Antibody mutations at a thioredoxin-domain surface, one design at a time

One arginine stands out on this stretch of protein surface. It is the only lysine or arginine in a patch otherwise made of greasy, polar and acidic residues, so it is the natural place for a binder to offer a negative charge. The target is a thioredoxin domain-containing protein known from a marine sediment metagenome, and the binder is an antibody Fv, a heavy variable domain (VH) paired with a light one (VL).

Target sequence: MNFLQVIYFYQTGCPACEEIRPLLDKAVAHYAQCGVVVRYVDVHHEGLTADTMQVQETPTVIGTRNHSPVTRMIGAQNADQRLGQLFTELLSGGSCAVQPWRGDV

Starting antibody, VH and VL: VH: EVQLVESGGGLVQPGGSLRLSCAASGFTLSSYGMHWVRQAPGKGLEWVAGIITIDGYTYYADSVKGRFTISADTSKNTAYLQMNSLRAEDTAVYYCARPSWEERGFFSYWGQGTLVTVSS VL: DIQMTQSPSSLSASVGDRVTITCRASQFVNSFYLAWYQQKPGKAPKLLIYGASSLQSGVPSRFSGSGSGTDFTLTISSLQPEDFATYYCQQKYYGSRTFGQGTKVEIK

In silico complex, binder last:
Amino acid sequence: MNFLQVIYFYQTGCPACEEIRPLLDKAVAHYAQCGVVVRYVDVHHEGLTADTMQVQETPTVIGTRNHSPVTRMIGAQNADQRLGQLFTELLSGGSCAVQPWRGDV
Amino acid sequence: EVQLVESGGGLVQPGGSLRLSCAASGFTLSSYGMHWVRQAPGKGLEWVAGIITIDGYTYYADSVKGRFTISADTSKNTAYLQMNSLRAEDTAVYYCARPSWEERGFFSYWGQGTLVTVSS
Amino acid sequence: DIQMTQSPSSLSASVGDRVTITCRASQFVNSFYLAWYQQKPGKAPKLLIYGASSLQSGVPSRFSGSGSGTDFTLTISSLQPEDFATYYCQQKYYGSRTFGQGTKVEIK
Repeated sequence: MNFLQVIYFYQTGCPACEEIRPLLDKAVAHYAQCGVVVRYVDVHHEGLTADTMQVQETPTVIGTRNHSPVTRMIGAQNADQRLGQLFTELLSGGSCAVQPWRGDV
Repeated sequence: EVQLVESGGGLVQPGGSLRLSCAASGFTLSSYGMHWVRQAPGKGLEWVAGIITIDGYTYYADSVKGRFTISADTSKNTAYLQMNSLRAEDTAVYYCARPSWEERGFFSYWGQGTLVTVSS
Repeated sequence: DIQMTQSPSSLSASVGDRVTITCRASQFVNSFYLAWYQQKPGKAPKLLIYGASSLQSGVPSRFSGSGSGTDFTLTISSLQPEDFATYYCQQKYYGSRTFGQGTKVEIK
């Protein structure tokens, strides 16, 4: 069984980060039965974590499988579509049968 | 000491292809991404492409999307820019540049540049 | 992509002058995503300021940056001979990076 995690890199005073957060929370909830968990990383307080993941701007959302990054989303443009793509890639090769998230319906 | 050395520039005809290399030393490419920035003679800077080396994520300026491919071989500590379907407007000095989070992902290390001339 | 427009395109100034260069974005840019570079002829660019106002290590305190939203400013409080160069702003929002067209600072 894979350990599936989504890591959300953000910072205070980032309007794009505020925009993406509720969409991310909905997408994570949609895939929770697949065992996907979320970790929130404030880049000002956890700069080493951001460096280790080569995060160069916020917001950045990284999908990891067994602690290894497999996909990322940088920025907030078209976030509902791009979050769906991120989860599709994160879950590829797995056995989770949840319907792909389509963002706001 | 961090050093970036570009190579592979030269004269090429329109429609041709060229591959640039960026050899890195003083750090491991697997720990940092790499970007390419170009400057046409007498003109300003234009970002071209970037790669996140730990997961292979790539991104491109609209002006080169579909024609250029950035890649990295971390075992050789070298990044590459494959340039296809070259046009006269691709004539420029091409720099590689390294970001880091300490500078909020901005470019504090640059190579010397390599000249690409696209001309009949 | 976000367009970055610098003003002026060039200026002439004397040693000791206060120089102000502006950069306007075509849409909102968080100041965290804004940087300024200096470039001298035949050399690679040099990072001066990141996060709109943070000085890179080794950059003299006569350089300062400010602004937010769509309007950003680089100021040189007392121009020195080594400051005659071309200056570029850069943003990095939505995973893209765009530079302004540059501002050339020349000897009067």

Residues are numbered sequentially along each chain. The arginine is the target's R72, on a strand beside P69 and I74. Near it runs a loop, Q54 to T58, and further out lie a helix (G47 to M53) and the turn around C14 and P15. In the starting model, VH D55 formed a salt bridge with R72, while VH I52 and Y57 packed against the same residue. VH W101 sat among V43, A50, D51, V55 and Q56. VL covered the other side, with N30 at G13 and P15, Y33 at T58, and R97 at Q56 and E57.

All of this is computed, structures and outcomes alike: a prediction model's scoring of the interface, not a laboratory assay, decided how each design was judged. Each design below was compared with the running best, which at first was the starting antibody.

1. The first design carried VH G105→I, in CDR-H3, the third binding loop of VH. G105 only grazed the target's Q56. The mutation was predicted to be strongly deleterious, and the running best stayed as it was. The model could not settle I105 against the target, so no new contacts can be read. A likely reason is size: a branched side chain had to fit where glycine had none.

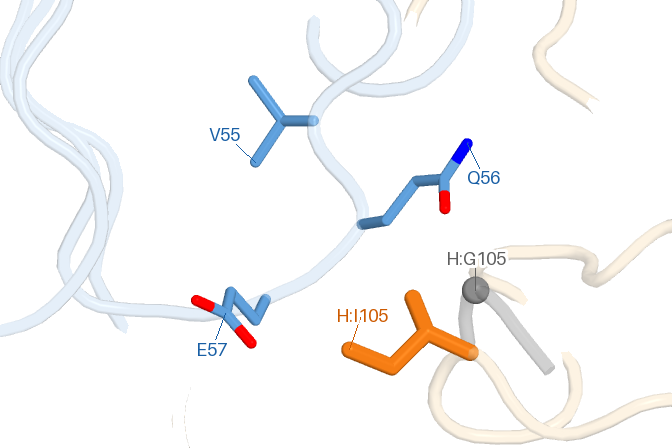
Close-up of VH G105→I, with the old side chain gray, the new one orange and target residues V55, Q56 and E57 blue. Each close-up shows one of several predicted models, with close polar atoms joined by dashes; the text follows the consensus of the predictions, so the two can differ.

2. Next came VH I54→Y, in CDR-H2. I54 packed against the target's M53, Q54 and P69. This design was expected to be a weaker binder than the running best, which was kept. Y54 touched the same three residues, and its backbone gained a hydrogen bond to Q54, while VL Y94 lost its packing on A76. The contacts at position 54 therefore do not explain the result.

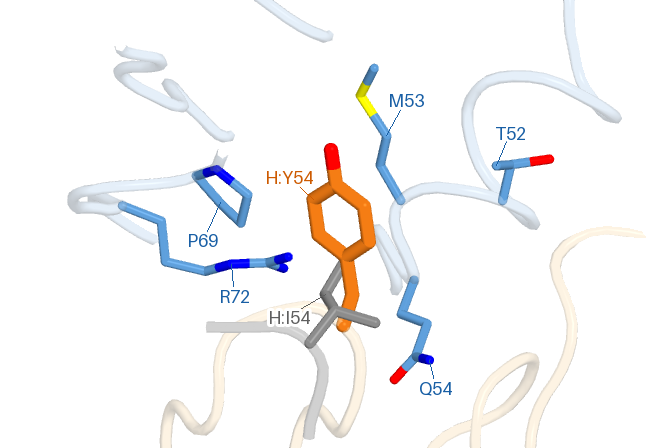
Close-up of VH I54→Y, with target residues T52, M53, Q54, P69 and R72.

3. VH T53→Q changed the neighboring CDR-H2 residue. T53 held the target's Q54 twice, through a backbone hydrogen bond and a side-chain one. With glutamine there, the design was predicted to bind much more weakly, so it was set aside. Q53 had no reliable placement. Glutamine can also hydrogen-bond, so its greater length, rather than any lack of polarity, is the likelier problem.

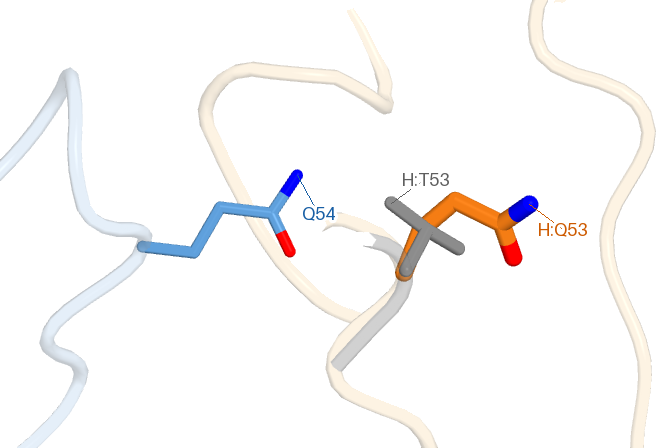
Close-up of VH T53→Q, with target residue Q54.

4. VH I52→N replaced a greasy CDR-H2 residue that packed on the target's Q54 and R72. The design was expected to be a far weaker binder, and the running best did not change. The model gave N52 no trustworthy position. Asparagine is polar, and it was probably a poor substitute for a hydrophobic side chain packed between VH and the target.

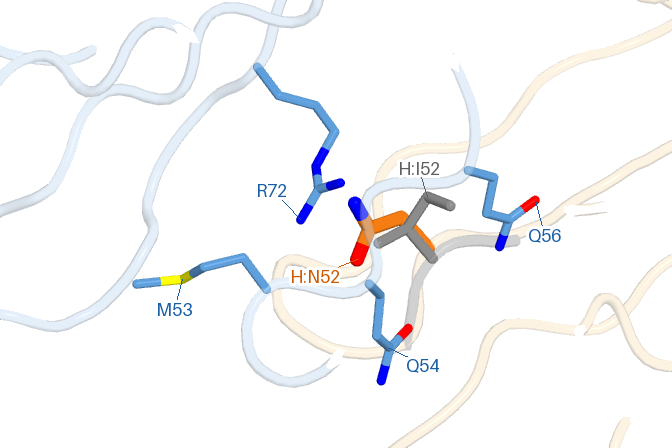
Close-up of VH I52→N, the variant laid onto the earlier design's pose, with target residues M53, Q54, Q56 and R72.

5. VH G105→L returned to the glycine that only brushed Q56. This mutation was predicted to be deleterious, though less severely than isoleucine at the same position, and it was not kept. L105 did pack on the target's Q56 and E57. The backbone of VH I54 also gained a hydrogen bond to Q54, and VL Y33 gained packing on P15. In exchange, VH W101 lost its packing on Q56, and Y33 lost its hydrogen bond to the backbone of T58. The added bulk may have cost more than its own contacts repaid.

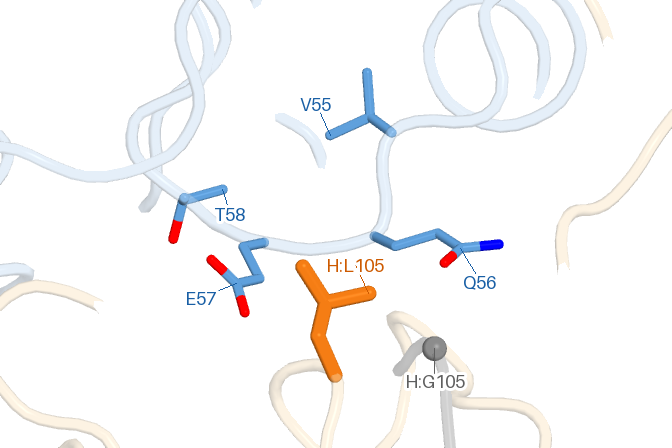
Close-up of VH G105→L, with target residues V55, Q56, E57 and T58.

6. A double design paired VH I52→S with VL Y33→R. I52 packed on the target's Q54 and R72, while Y33, in CDR-L1, packed on T58 and hydrogen-bonded both its side chain and its backbone. Together the mutations were predicted to weaken binding greatly, and the running best stood. Neither new residue was placed with confidence. Serine is small and polar, which may have left the I52 site poorly filled, but the pair does not show how much each mutation contributed.

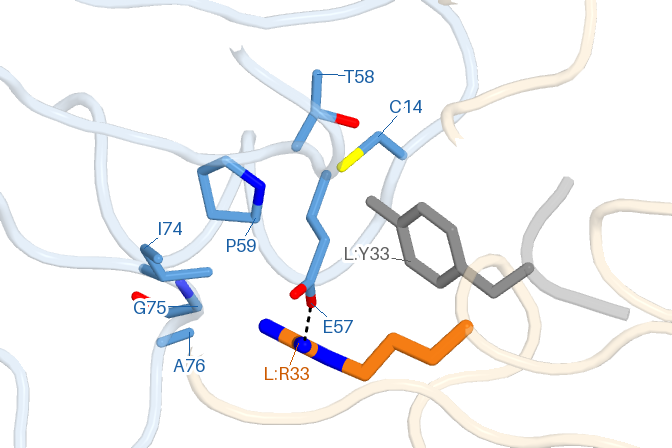
Close-up of VL Y33→R, with target residues C14, E57, T58, P59, I74, G75 and A76.

7. Two VL mutations came next, N30→Q and Y94→G. N30 hydrogen-bonded the backbone of the target's G13 and packed on P15; Y94, in CDR-L3, packed on A76 and Q77. The design was predicted to bind more tightly and became the running best, with both mutations carried forward. Q30 still packed on P15, and the backbone of G94 now hydrogen-bonded E57. Elsewhere, the backbone of VH I54 gained a hydrogen bond to Q54, VL Y33 packed on E57, and VL Y93 packed on Q77, but VL R97 lost its salt bridge with E57. Removing the bulk at position 94 may have let the loop approach E57, though this design alone cannot separate the two mutations.

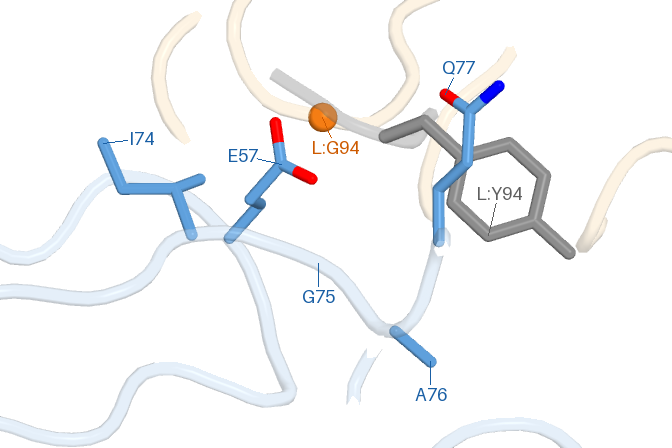
Close-up of VL Y94→G, with target residues E57, I74, G75, A76 and Q77.

8. VH I52→L was combined with VL K92→V. I52 packed on the target's Q54 and R72, and K92 hydrogen-bonded the backbone of Q56. Against the new running best, this design was expected to be a much weaker binder, and it was dropped. Neither L52 nor V92 could be positioned dependably. Valine cannot make the hydrogen bond that lysine made, which may be part of the loss; whether leucine did harm as well remains open.

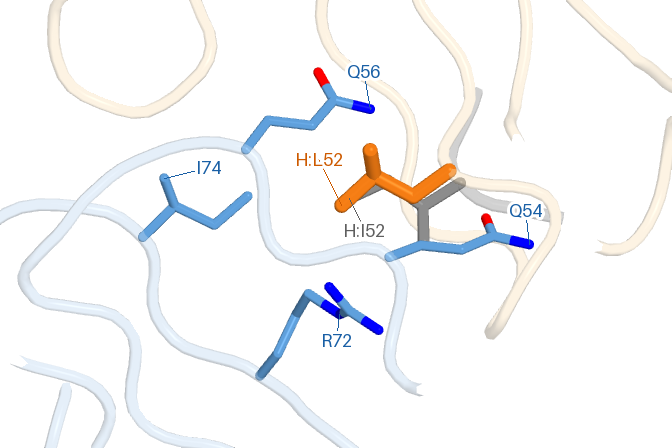
Close-up of VH I52→L, the variant laid onto the earlier design's pose, with target residues Q54, Q56, R72 and I74.

9. VL G95→M altered a CDR-L3 glycine whose backbone hydrogen-bonded the target's E57. It was predicted to be deleterious, and G95 was retained. M95 packed on I74 instead, while VH Y57 lost its packing there, VH Y59 its hydrogen bond to Q56, and VL Y93 its packing on Q77. There were gains too: a hydrogen bond from the backbone of VH G33 to Q54, one between VH R104 and H44, and packing of VL F32 on G13. The larger side chain seems to have shifted the interface at the expense of the E57 contact.

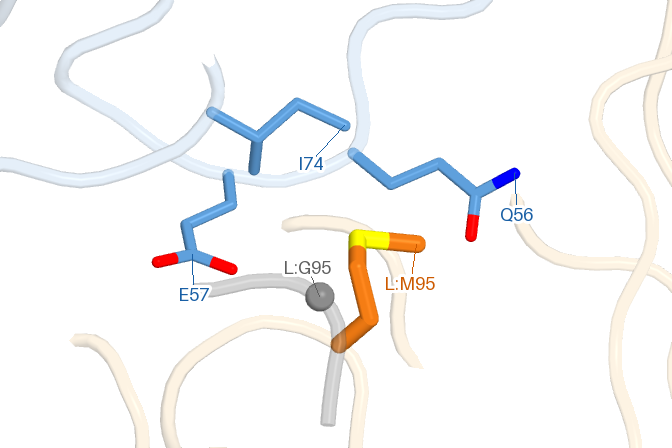
Close-up of VL G95→M, with target residues Q56, E57 and I74.

10. VL Y93→G and VL G95→S were tried together. Y93 packed on the target's Q77, and the backbone of G95 hydrogen-bonded E57. The pair was predicted to bind more weakly, leaving the running best in place. G93 made no lasting contact, S95 merely skimmed E57, and VL Y33 lost its packing on E57, although VL R97 regained its salt bridge with that residue. Losing an aromatic side chain plausibly hurt, but the two mutations cannot be told apart.

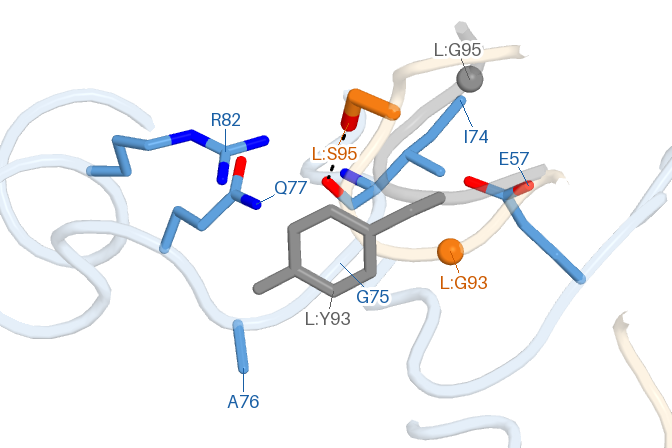
Close-up of VL Y93→G and G95→S, with target residues E57, I74, G75, A76, Q77 and R82.

11. VH D55→Y and VH G105→N formed another pair. D55 made the salt bridge with the target's R72 and packed on P69; G105 barely met Q56. The design was expected to be a far weaker binder and was not adopted. The model found no firm position for either new residue. Tyrosine has no negative charge to offer R72, a probable cost, but the share due to each mutation is unclear here.

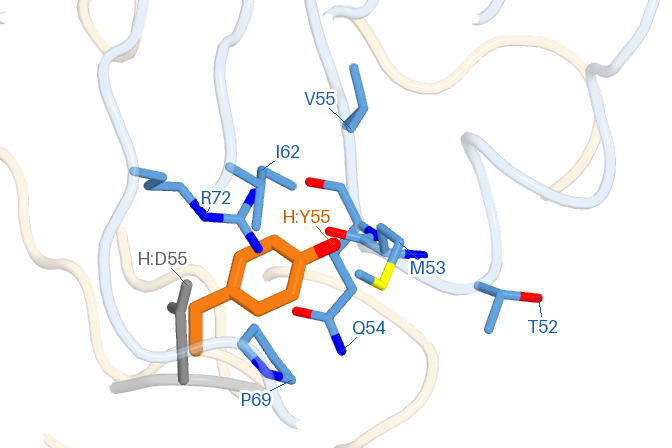
Close-up of VH D55→Y, the variant laid onto the earlier design's pose, with target residues T52, M53, Q54, V55, I62, P69 and R72.

12. VH G105→N was then tested alone, again replacing the glycine at the edge of Q56. By itself it was predicted to be strongly deleterious, and the running best held. N105 also lacked a dependable pose. Since asparagine is polar and isoleucine and leucine are not, added size is the more likely common fault.

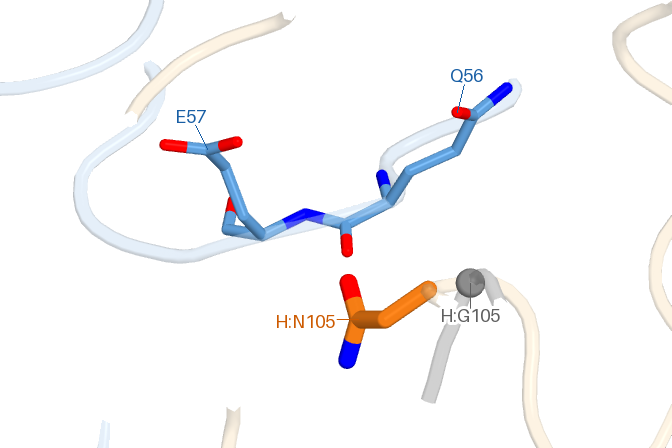
Close-up of VH G105→N, the variant laid onto the earlier design's pose, with target residues Q56 and E57.

13. VH E102→F changed a CDR-H3 glutamate that had no steady contact with the target. The design was predicted to bind more tightly and became the running best, now carrying F102. The phenylalanine packed on G47, L48 and D51, and neighboring W101 gained packing on G47. The backbone of VH G33 picked up a hydrogen bond to Q54 as that of I54 lost one. An idle acid had given way to an aromatic ring with a hydrophobic neighbor in L48, a likely source of the gain.

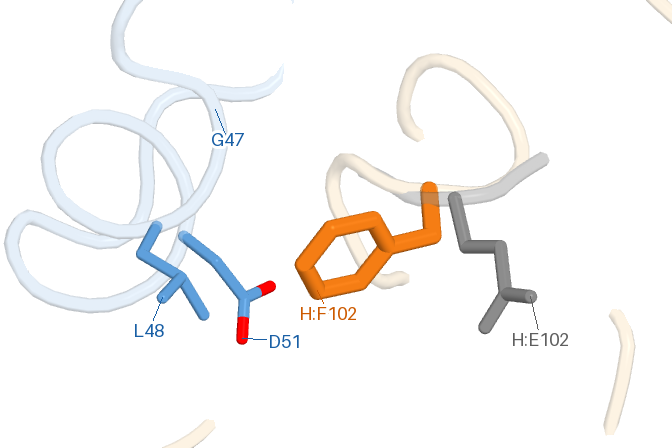
Close-up of VH E102→F, with target residues G47, L48 and D51.

14. VH I52→N came back, this time with VH F102→K. I52 packed on the target's Q54 and R72, and F102 on G47, L48 and D51. The combination was predicted to bind much more weakly, and both original residues stayed. Neither replacement was placed reliably. Asparagine at 52 had already looked costly alone, so the result says little about lysine at 102.

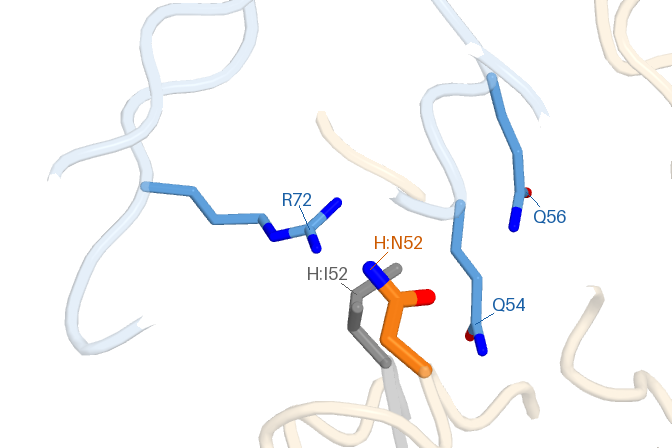
Close-up of VH I52→N, with target residues Q54, Q56 and R72.

15. VH S30→D, in CDR-H1, replaced a serine whose backbone hydrogen-bonded the target's Q54. The mutation was predicted to be neutral, and the running best kept its serine. D30 had only a faint contact with Q54. That single hydrogen bond apparently contributed little to the prediction.

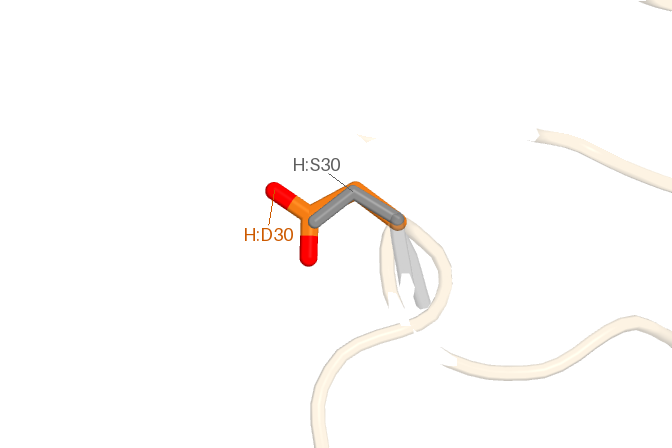
Close-up of VH S30→D, with no target residue close enough to be drawn.

16. VL Y33→V removed a well-connected tyrosine, one that hydrogen-bonded the target's Q11, the side chain of T58 and the backbone of T58, and packed on E57. The design was nevertheless expected to be a stronger binder, and it became the running best with V33 in place. V33 itself made no steady contact. The listed contacts do not explain this improvement.

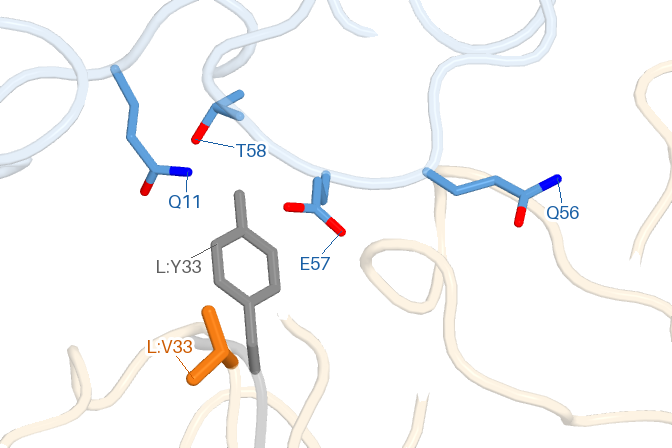
Close-up of VL Y33→V, with target residues Q11, Q56, E57 and T58.

17. VH Y57→E was joined to VH G105→T. Y57 packed on the target's R72 and I74, and G105 lay lightly against Q56. Their combination was predicted to be strongly deleterious and was rejected. Both new residues lacked a confident placement. Glutamate could in principle attract R72, but it gives up an aromatic surface beside I74; the pairing leaves its own effect unresolved.

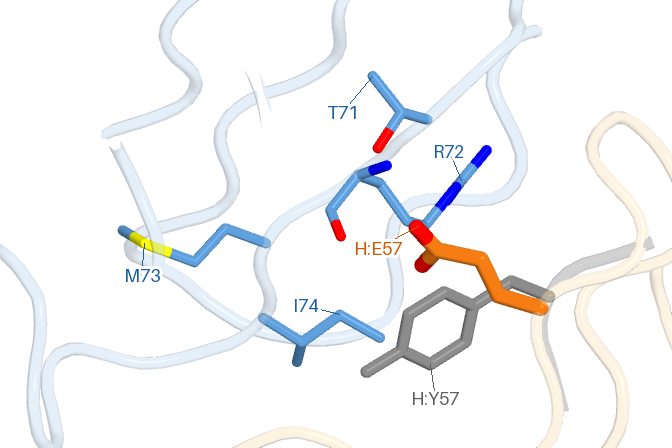
Close-up of VH Y57→E, the variant laid onto the earlier design's pose, with target residues T71, R72, M73 and I74.

18. VL G94→Y restored the starting tyrosine in CDR-L3, where the backbone of G94 hydrogen-bonded the target's E57. The design was predicted to bind more weakly, so glycine stayed. Y94 touched A16 and E57 only lightly, while VH D55 gained packing on R72. Losing the backbone bond to E57 is a reasonable explanation, and the result supports glycine here independently of N30→Q.

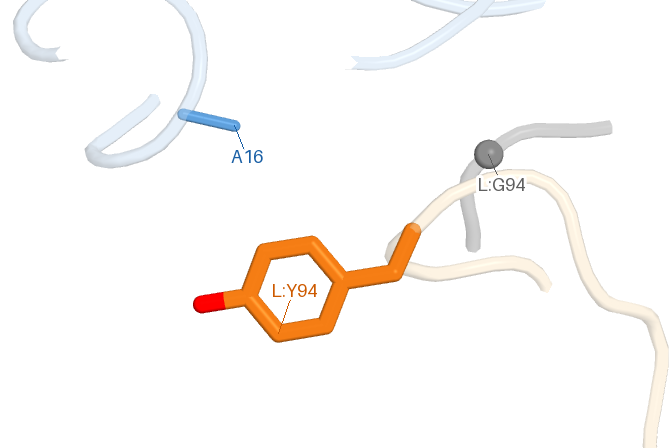
Close-up of VL G94→Y, the old binder laid onto the new pose, with target residue A16.

The overall best was therefore the design reached with VL Y33→V. It differs from the start by VH E102→F and VL N30→Q/Y33→V/Y94→G, and is predicted to bind far more tightly than the starting antibody.

Final antibody, VH and VL: VH: EVQLVESGGGLVQPGGSLRLSCAASGFTLSSYGMHWVRQAPGKGLEWVAGIITIDGYTYYADSVKGRFTISADTSKNTAYLQMNSLRAEDTAVYYCARPSWFERGFFSYWGQGTLVTVSS VL: DIQMTQSPSSLSASVGDRVTITCRASQFVQSFVLAWYQQKPGKAPKLLIYGASSLQSGVPSRFSGSGSGTDFTLTISSLQPEDFATYYCQQKYGGSRTFGQGTKVEIK

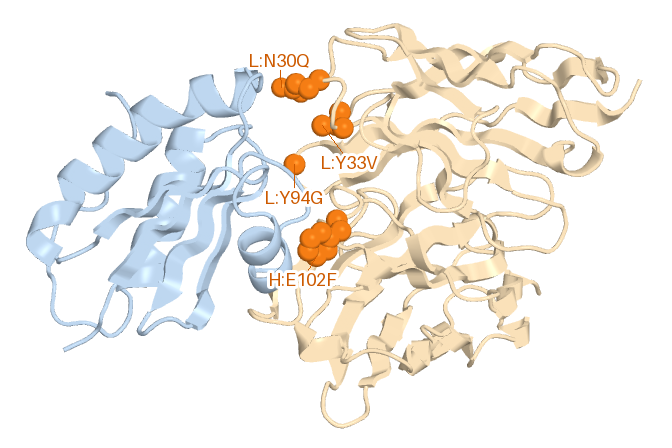
The whole final complex, with the target pale blue, the binder pale orange and the side chains that differ from the start shown as orange spheres.

What this target wants, as far as the predictions go, is a VH that fits closely around Q54, Q56 and R72. They favor isoleucine at VH 52 over a polar residue; leucine was tried only alongside another mutation. They favor compact threonine at 53 and isoleucine rather than tyrosine at 54. D55 and Y57 pair a negative charge and an aromatic ring with R72, a sensible match, but their replacements were never tested alone. In CDR-H3, W101 fills the pocket around A50 and V55, and an aromatic residue at 102 extends that contact to G47 and L48. G105 is best left without a side chain: each replacement tried alone was predicted to be harmful.

On the VL side, the predictions favor glycine at 94 and probably at 95, where backbones can reach E57. Y93 and K92 look worth keeping, with less certainty, since each was changed only in company. Valine at 33 was favored over tyrosine despite the lost hydrogen bonds, a reminder that counting contacts is not enough. Glutamine at 30 came with a gain but was never isolated, and VH S30 tolerated aspartate. The main things to avoid are bulk at the glycines and polar replacements at VH 52.